The binder, a nanobody, covers a patch of helices and a loop near the N-terminus of its target, an RNA polymerase sigma-70 region 4 domain-containing protein from unclassified Lachnospiraceae.

Target sequence: MRKKKEKEVEGFVKWELELFRNECNFTPDESMFFDLRNEGDGMSFEEIAGKMGYCMTKINKLSESVTEKIIKVLPLKEAFFKKYRDKYGE

Starting nanobody: EVQLVESGGGLVQPGGSLRLSCTTSTSISSFNIMGWYRQAPGKQRELVASILSDGSTLYADSMKGRFTISRDNARNTVFLEMNNLTTEDTAVYYCNAMVLVDVLPYIRYWGQGTQVTVSS

In silico complex, binder last:
């Protein structure tokens, strides 16, 4: 039998990203930060700061706000997995 | 290294109660979300209850009203109080903790699980 993993480092897949875009009520700045962070290979905070024209203090605040919104939605996604997979999946 | 250790599982009759405990090797305030999952034989692992760092809680619909998640930060312990148990609650119960690292990636930690068996 395969040993159960005790630690997992995970990324979100495409339908989960779409779920967050639609359920987290991001502001326009938060939505842009989220997209730049999570699409393709993802941009570093320094690269995002440059692209959006903000200082690092503002980028860190955006990250904190986005994180708080994701945390409130993530347990709902897992509690209602099939519903959300059907709604945002292909 | 982060470790989660569950305890409190066992055999109980239908209608009975159990309290599960999950003790962490680090401060539980360092996690964004802690919670309990369960996996019955032949089924996928499913969320039972979550508690967020701000103390707010969420329950899967089938557990609402019967199960209570709580925490004791001083003892680095998260609890699951289970009441009015039925045979459908028989499963291995897993403690889980999550940290979002700069939005992504996120890290999950799992305990080894504690067996809960509801049988007459």
């Amino acid at each position: 039998m395969r040993k159960k993993k005790e630690k997992e480092v995970e990324g979100f897949v495409k339908w989960e990203l779409e779920l967050f875009r639609n359920e987290c009520n991001f502001t326009p700045d938060e939505s842009m930060f989220f997209d730049l962070r999570n699409e393709g290979d993802g941009m570093s905070f320094e690269e995002i700061a440059g692209k959006m024209g903000y200082c690092m203090t503002k980028i860190n605040k955006l990250s904190e706000s986005v994180t708080e919104k994701i945390i409130k939605v993530l347990p709902l996604k897992e509690a209602f997995f099939k519903k959300y997979r059907d709604k945002y999946g292909e | 290294e982060v470790q989660l250790v569950e305890s409190g599982g066992g055999l109980v009759q239908p209608g009975g109660s159990l309290r599960l405990s999950c003790t962490t090797s680090t401060s539980i305030s360092s996690f964004n979300i802690m919670g309990w999952y369960r996996q019955a034989p032949g089924k996928q692992r499913e969320l039972v209850a979550s508690i967020l760092s701000d103390g707010s809680t969420l329950y899967a619909d089938s557990m609402k009203g019967r199960f209570t998640i709580s925490r004791d930060n001083a003892r680095n312990t998260v609890f699951l109080e289970m009441n009015n148990l039925t045979t459908e609650d028989t499963a291995v119960y897993y403690c889980n903790a999550m940290v979002l690292v700069d939005v992504l990636p996120y890290i999950r930690y799992w305990g080894q699980g504690t067996q809960v068996t509801v049988s007459s």

Every structure and outcome here is a computed view of the interface, not a laboratory measurement. Residues are numbered sequentially along each chain, without an antibody numbering scheme. All mutations are in the binder, and each mutant is built from and compared with the current lead, the best design so far.

## Mutant 1: S56R

Q: Ser56 in CDR2 has no steady target contact. Could S56R give the binder a tighter hold?

A: No, the predicted hold is looser, so Ser56 stays. The mutant has no reliable pose from which to read a cause.

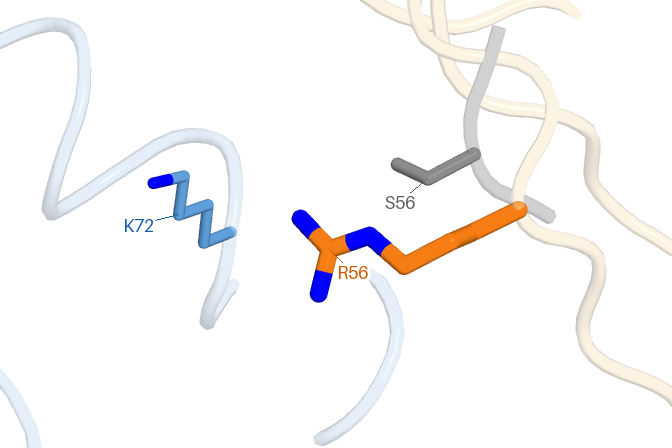
S56R is shown with target Lys72, the old side chain in gray, the new in orange and the target in blue. The close-ups each come from a single predicted structure, whose polar contacts are dashed; a bond that most other predictions lack is treated as absent in the text.

## Mutant 2: L100V

Q: Leu100 in CDR3 rests against target Thr67, Ile70 and Ile71. Where does L100V stand relative to the current lead?

A: Level in predicted binding, so Leu100 stays. Valine keeps target Thr67 and Ile71, suggesting that the Ile70 contact is dispensable.

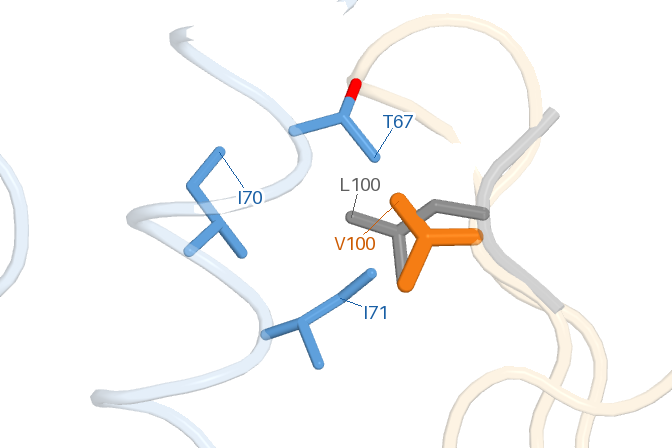
L100V is shown with target Thr67, Ile70 and Ile71.

## Mutant 3: V101I/L104I

Q: In CDR3, Val101 has no steady partner, while Leu104 meets target Phe12 and Asn38. Is V101I/L104I better, worse or equivalent?

A: Equivalent, as modelled, and neither mutation is kept. Ile101 grazes target Arg37 and Ile104 retains leucine's partners, so these similar side chains appear to change little.

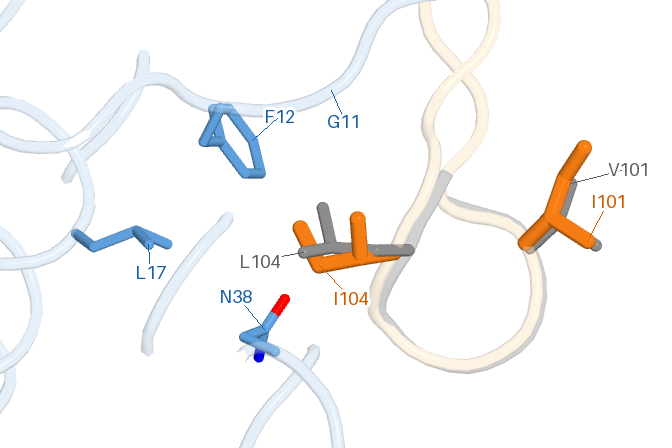
V101I/L104I is shown with target Gly11, Phe12, Leu17 and Asn38.

## Mutant 4: L104G/P105G

Q: Leu104 lies against target Phe12 and Asn38, and Pro105 against target Val9. Could L104G/P105G tighten the hold?

A: Yes, a tighter hold is predicted, and this becomes the current lead. The glycines only skim the target. Elsewhere, Asp54 gains a salt bridge to target Lys72, Val101 meets target Val9, and Val103 gains a backbone hydrogen bond to target Asn38, while binder residues 108 to 110 lose some contacts. Added flexibility may let CDR3 settle differently, but neither mutation can be credited alone.

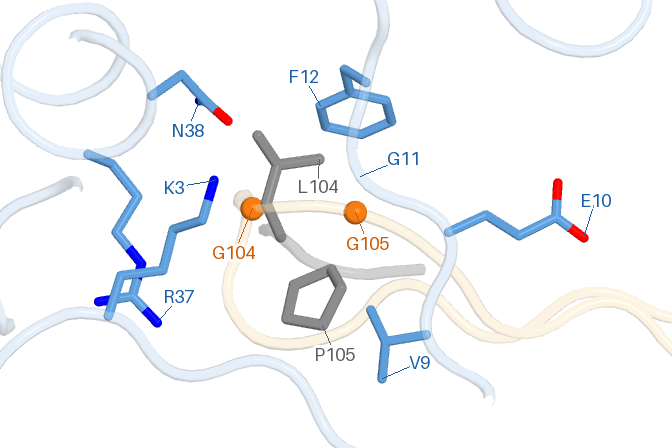
L104G/P105G is shown with target Val9 to Phe12, Arg37 and Asn38.

## Mutant 5: N32Y

Q: Asn32 in CDR1 touches target Ile71. Where does N32Y stand against the current lead?

A: Far behind in predicted binding, so Asn32 stays. The mutant cannot be placed with confidence; perhaps the ring is too bulky beside this helix.

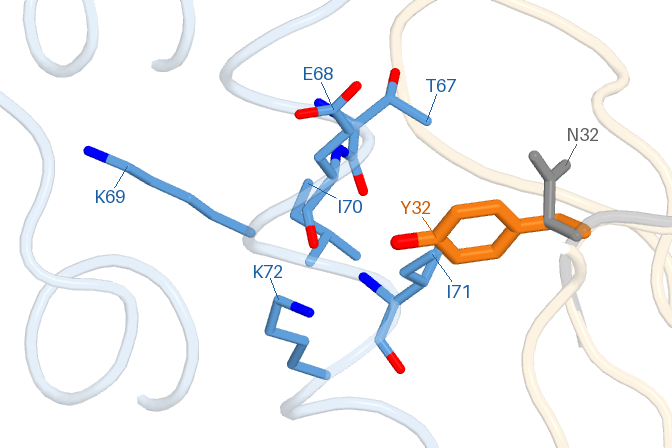
N32Y, laid onto the earlier design's pose, is shown with target Thr67 to Lys72.

## Mutant 6: S56R

Q: Ser56 now brushes target Lys72. In this setting, is S56R better, worse or equivalent?

A: A worse binder is predicted, and serine stays. Arg56 reaches target Pro75, but Asp54 loses its salt bridge to target Lys72, and Tyr106 a hydrogen bond to target Glu10. A large positive side chain near that lysine may be unwelcome in both backgrounds.

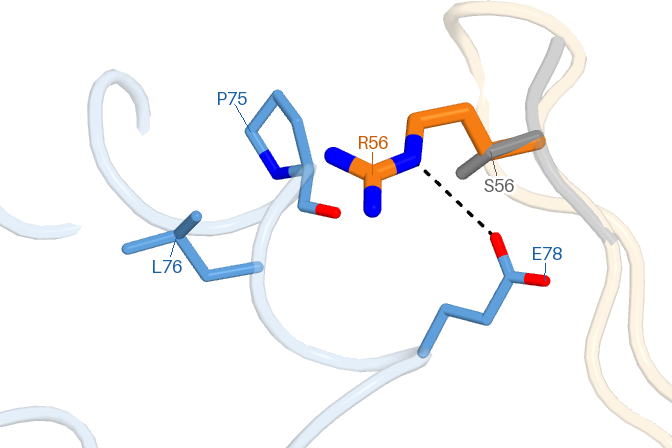
S56R is shown with target Pro75, Leu76 and Glu78, the old binder laid onto the new pose.

## Mutant 7: V103W

Q: Val103 in CDR3 nestles among target Phe33, Phe34, Ser63 and Val66, its backbone hydrogen-bonded to target Asn38. Could V103W strengthen the hold?

A: No, the computed hold is looser, and valine stays. Trp103 only grazes target Arg37 and Asn38, probably because it is too large for valine's niche.

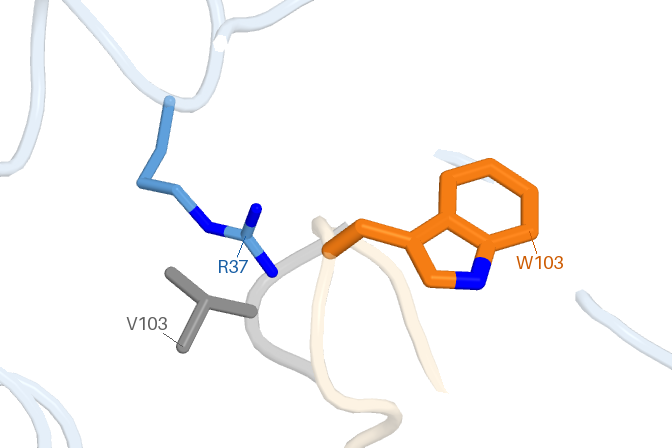
V103W is shown with target Arg37.

## Mutant 8: R108Q

Q: Arg108 in CDR3 began with salt bridges to target Glu10 and Glu78, and now sits near the positive target Lys77. Where does R108Q stand?

A: Ahead in predicted binding, making it the current lead. Gln108 lightly touches target Lys7 and Glu10, and Tyr109 regains contact with that lysine. A neutral side chain probably relieves repulsion from target Lys77.

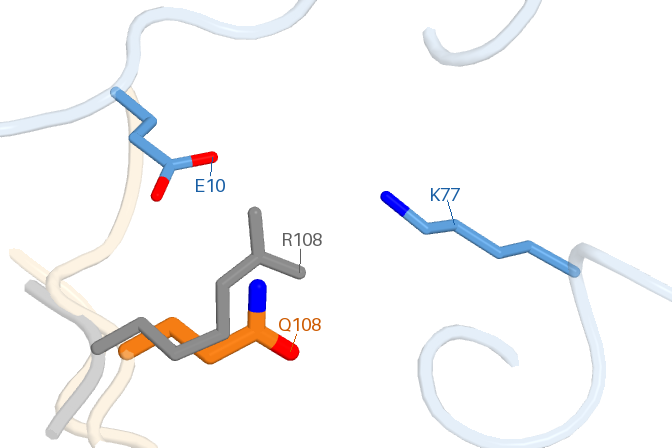
R108Q is shown with target Glu10 and Lys77.

## Mutant 9: L100W

Q: Leu100 still contacts target Thr67, Ile70 and Ile71. Is L100W better, worse or equivalent?

A: Far worse, by prediction, and it is dropped. No dependable pose emerges, though the space against this helix may simply be too tight for tryptophan.

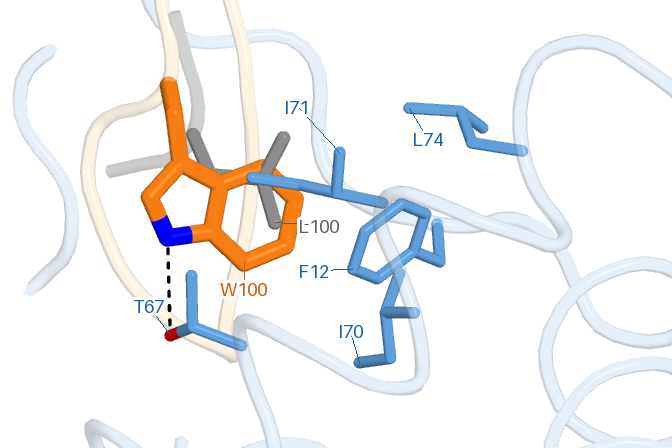
L100W is shown with target Phe12, Thr67, Ile70, Ile71 and Leu74.

## Mutant 10: Y106D

Q: Tyr106 in CDR3 pairs backbones with target Glu10, hydrogen-bonds to target Glu10 and Lys77, and lies against target Glu10, Phe12 and Leu74. Could Y106D tighten the hold?

A: No, a looser hold is expected, so tyrosine stays. Asp106 keeps the backbone pairing and forms a salt bridge with target Arg2, but loses the other contacts. The new charge pair apparently cannot replace nonpolar packing.

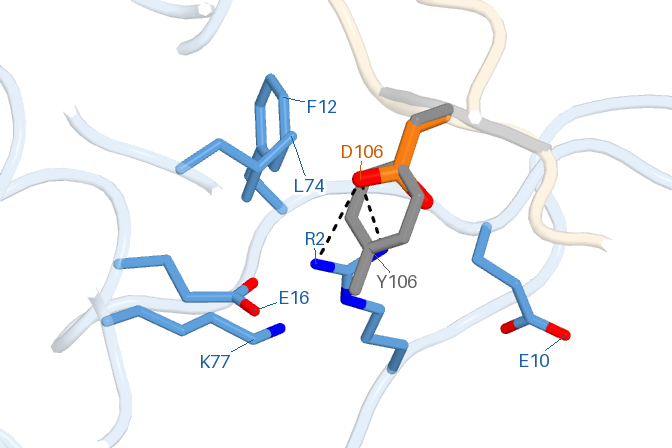
Y106D is shown with target Arg2, Glu10, Phe12, Leu74 and Lys77.

## Mutant 11: V103P

Q: Val103 contacts target Phe33, Phe34, Ser63, Val66 and Asn38. Where does V103P stand relative to the current lead?

A: Far behind in modelled binding, and it is discarded. Proline loses target Phe34 and Ser63, while Asp102 trades its backbone hydrogen bond to target Arg37 for a salt bridge. The rigid ring may distort the loop and fill the niche poorly.

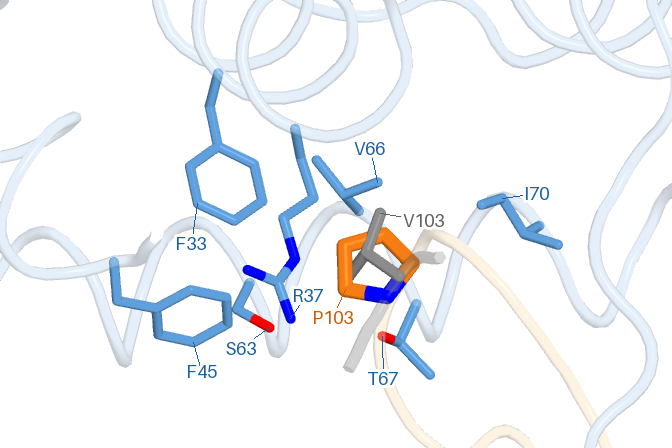
V103P is shown with target Phe33, Arg37, Ser63 and Val66.

## Mutant 12: G105S

Q: Gly105 skims the target loop from Val9 to Phe12. Is G105S better, worse or equivalent?

A: Worse, as computed, so glycine stays. Serine skims the same residues, but Asp102 again swaps its backbone bond for a salt bridge and also leaves target Phe45. Val103 exchanges target Ser63 for Arg37. Even a small side chain seems to shift CDR3.

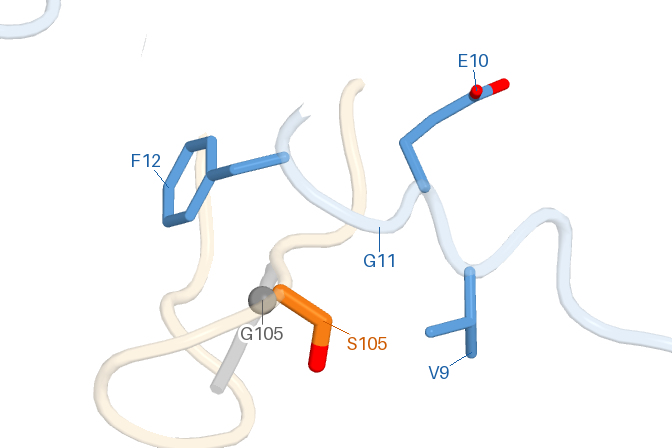
G105S is shown with target Val9 to Phe12.

## Mutant 13: G105D

Q: Gly105 has only those light contacts with target Val9 to Phe12. Could G105D give a firmer hold?

A: No, the predicted hold is looser, and glycine remains. Asp105 forms salt bridges with target Arg2 and Lys5 and meets target Val9. However, Val101 loses that valine, and Asp102 changes contacts as it does with G105S. Disturbing the loop probably outweighs the added attraction.

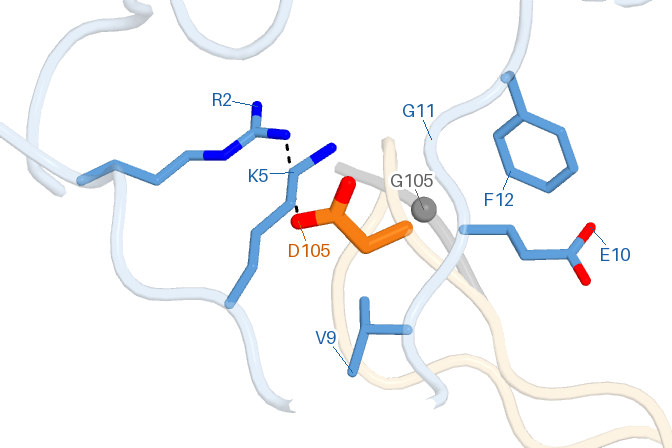
G105D is shown with target Arg2, Lys5 and Val9 to Phe12.

## Mutant 14: L100V

Q: Leu100 touches target Thr67, Ile70 and Ile71. Where does L100V stand now that CDR3 carries L104G/P105G/R108Q?

A: Ahead in predicted binding, and it becomes the current lead. Val100 keeps only target Thr67, while Val103 gains target Arg37. Since the same mutation was level earlier, the smaller side chain may help only once the loop has been altered.

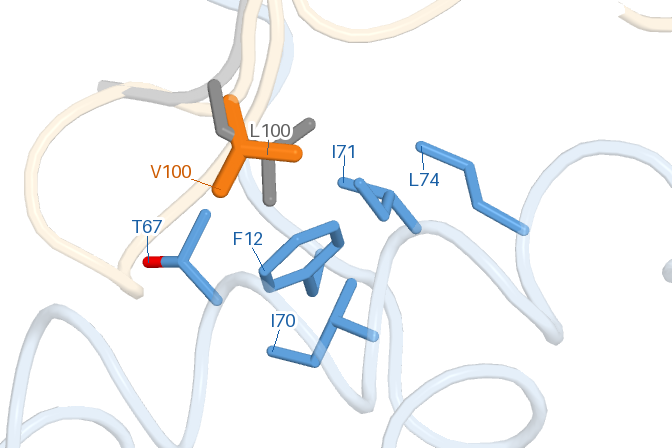
L100V is shown with target Phe12, Thr67, Ile70, Ile71 and Leu74.

## Mutant 15: Y106L

Q: Tyr106 hydrogen-bonds to target Glu10 and Lys77 and covers target Phe12 and Leu74. Is Y106L better, worse or equivalent?

A: Equivalent, by prediction, so tyrosine stays. Leucine keeps the backbone pairing and both nonpolar partners, although Gly104 loses a backbone hydrogen bond with target Phe12. Tyrosine's side-chain hydrogen bonds appear dispensable.

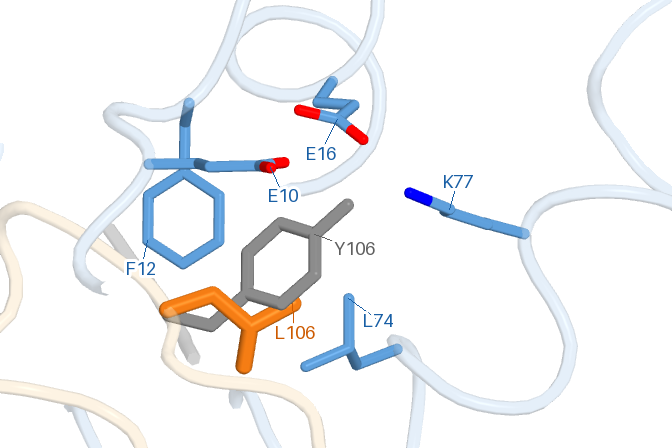
Y106L is shown with target Glu10, Phe12, Leu74 and Lys77.

## Mutant 16: G104V

Q: Gly104 pairs backbones with target Phe12. Could G104V tighten the hold?

A: Yes, the modelled hold is tighter, and this becomes the current lead. Val104 preserves the pairing and leans on target Arg37. That added packing probably helps, and glycine is evidently not required here.

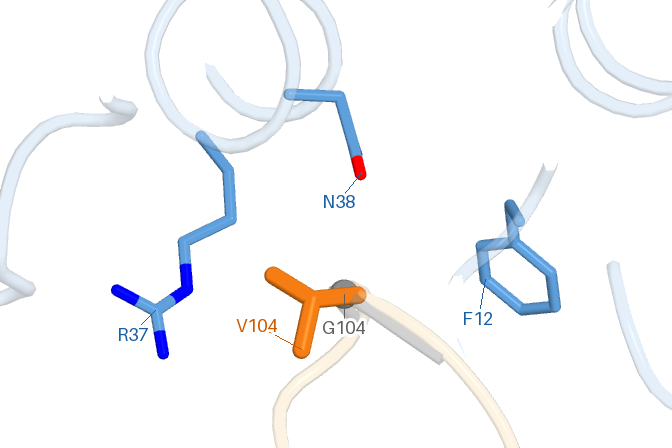
G104V is shown with target Phe12, Arg37 and Asn38.

## Mutant 17: Y106I

Q: Tyr106 still engages target Glu10, Phe12, Leu74 and Lys77. Where does Y106I stand against the current lead?

A: Level in computed binding, and it is not adopted. Isoleucine keeps just the backbone pairing with target Glu10 and contact with target Phe12. Tyrosine, leucine and isoleucine all cover that ring and aspartate does not, suggesting that this contact matters most.

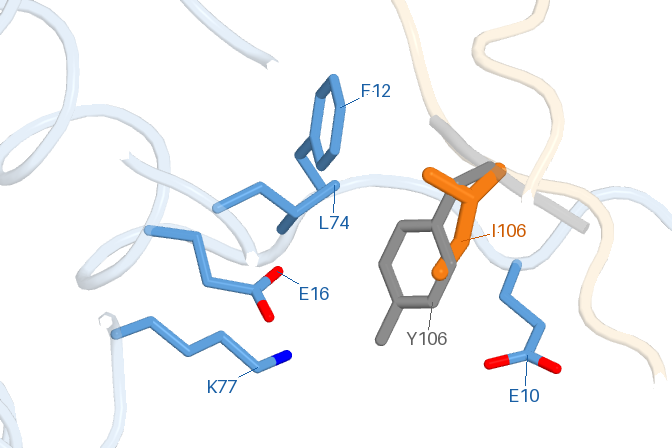
Y106I is shown with target Glu10, Phe12, Leu74 and Lys77.

## Mutant 18: V103Y

Q: Val103 sits against target Phe33, Phe34 and Ser63, with a backbone hydrogen bond to target Asn38. Is V103Y better, worse or equivalent?

A: A far worse binder is predicted, so valine stays. Tyr103 meets target Phe45, Ser63 and Thr67 and hydrogen-bonds to that serine, but loses target Phe33, Phe34 and Asn38. Like tryptophan, it seems unable to fit where valine does.

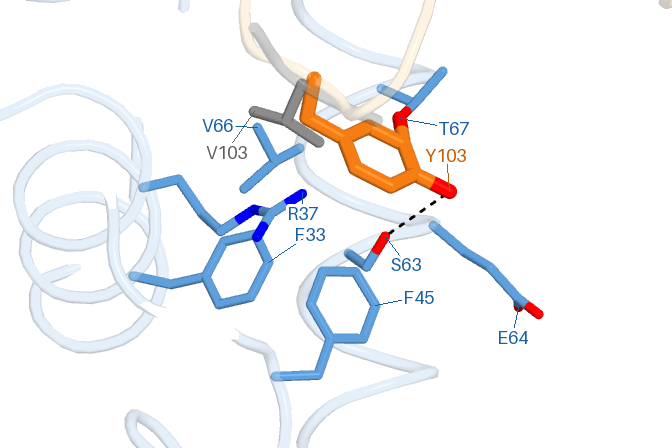
V103Y is shown with target Phe33, Phe45, Ser63 and Thr67.

## What this target wants from a binder

The best design is mutant 16, which carries L100V/L104V/P105G/R108Q relative to the start. It is predicted to bind far better than the starting nanobody, with a confidently modelled interface.

Final nanobody: EVQLVESGGGLVQPGGSLRLSCTTSTSISSFNIMGWYRQAPGKQRELVASILSDGSTLYADSMKGRFTISRDNARNTVFLEMNNLTTEDTAVYYCNAMVVVDVVGYIQYWGQGTQVTVSS

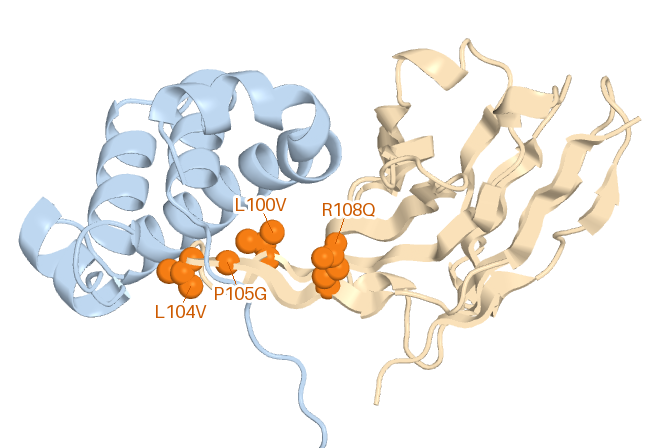
The final complex is shown with the target pale blue, the binder pale orange and the side chains that differ from the start as orange spheres.

CDR3 carries most of the modelled interface. The predictions favor compact valine at binder position 103, against target Phe33, Phe34 and Ser63, and a hydrophobic side chain at 106 over target Phe12, where tyrosine, leucine and isoleucine fare alike. The backbones of binder residues 104 and 106 pair with the target loop. Around these anchors, the predictions favor glycine at 105 and neutral glutamine at 108 and, in that setting, valine at 100 and 104. CDR1 and CDR2 cover target Ile71, Lys72, Leu74 and Pro75, with binder Asp54 supplying a salt bridge.

The predictions disfavor large aromatic rings at binder positions 32, 100 and 103, proline at 103, arginine at 56, serine or aspartate at 105, and aspartate at 106. Overall, they favor a close fit of CDR3 over salt bridges gained at the expense of its packing.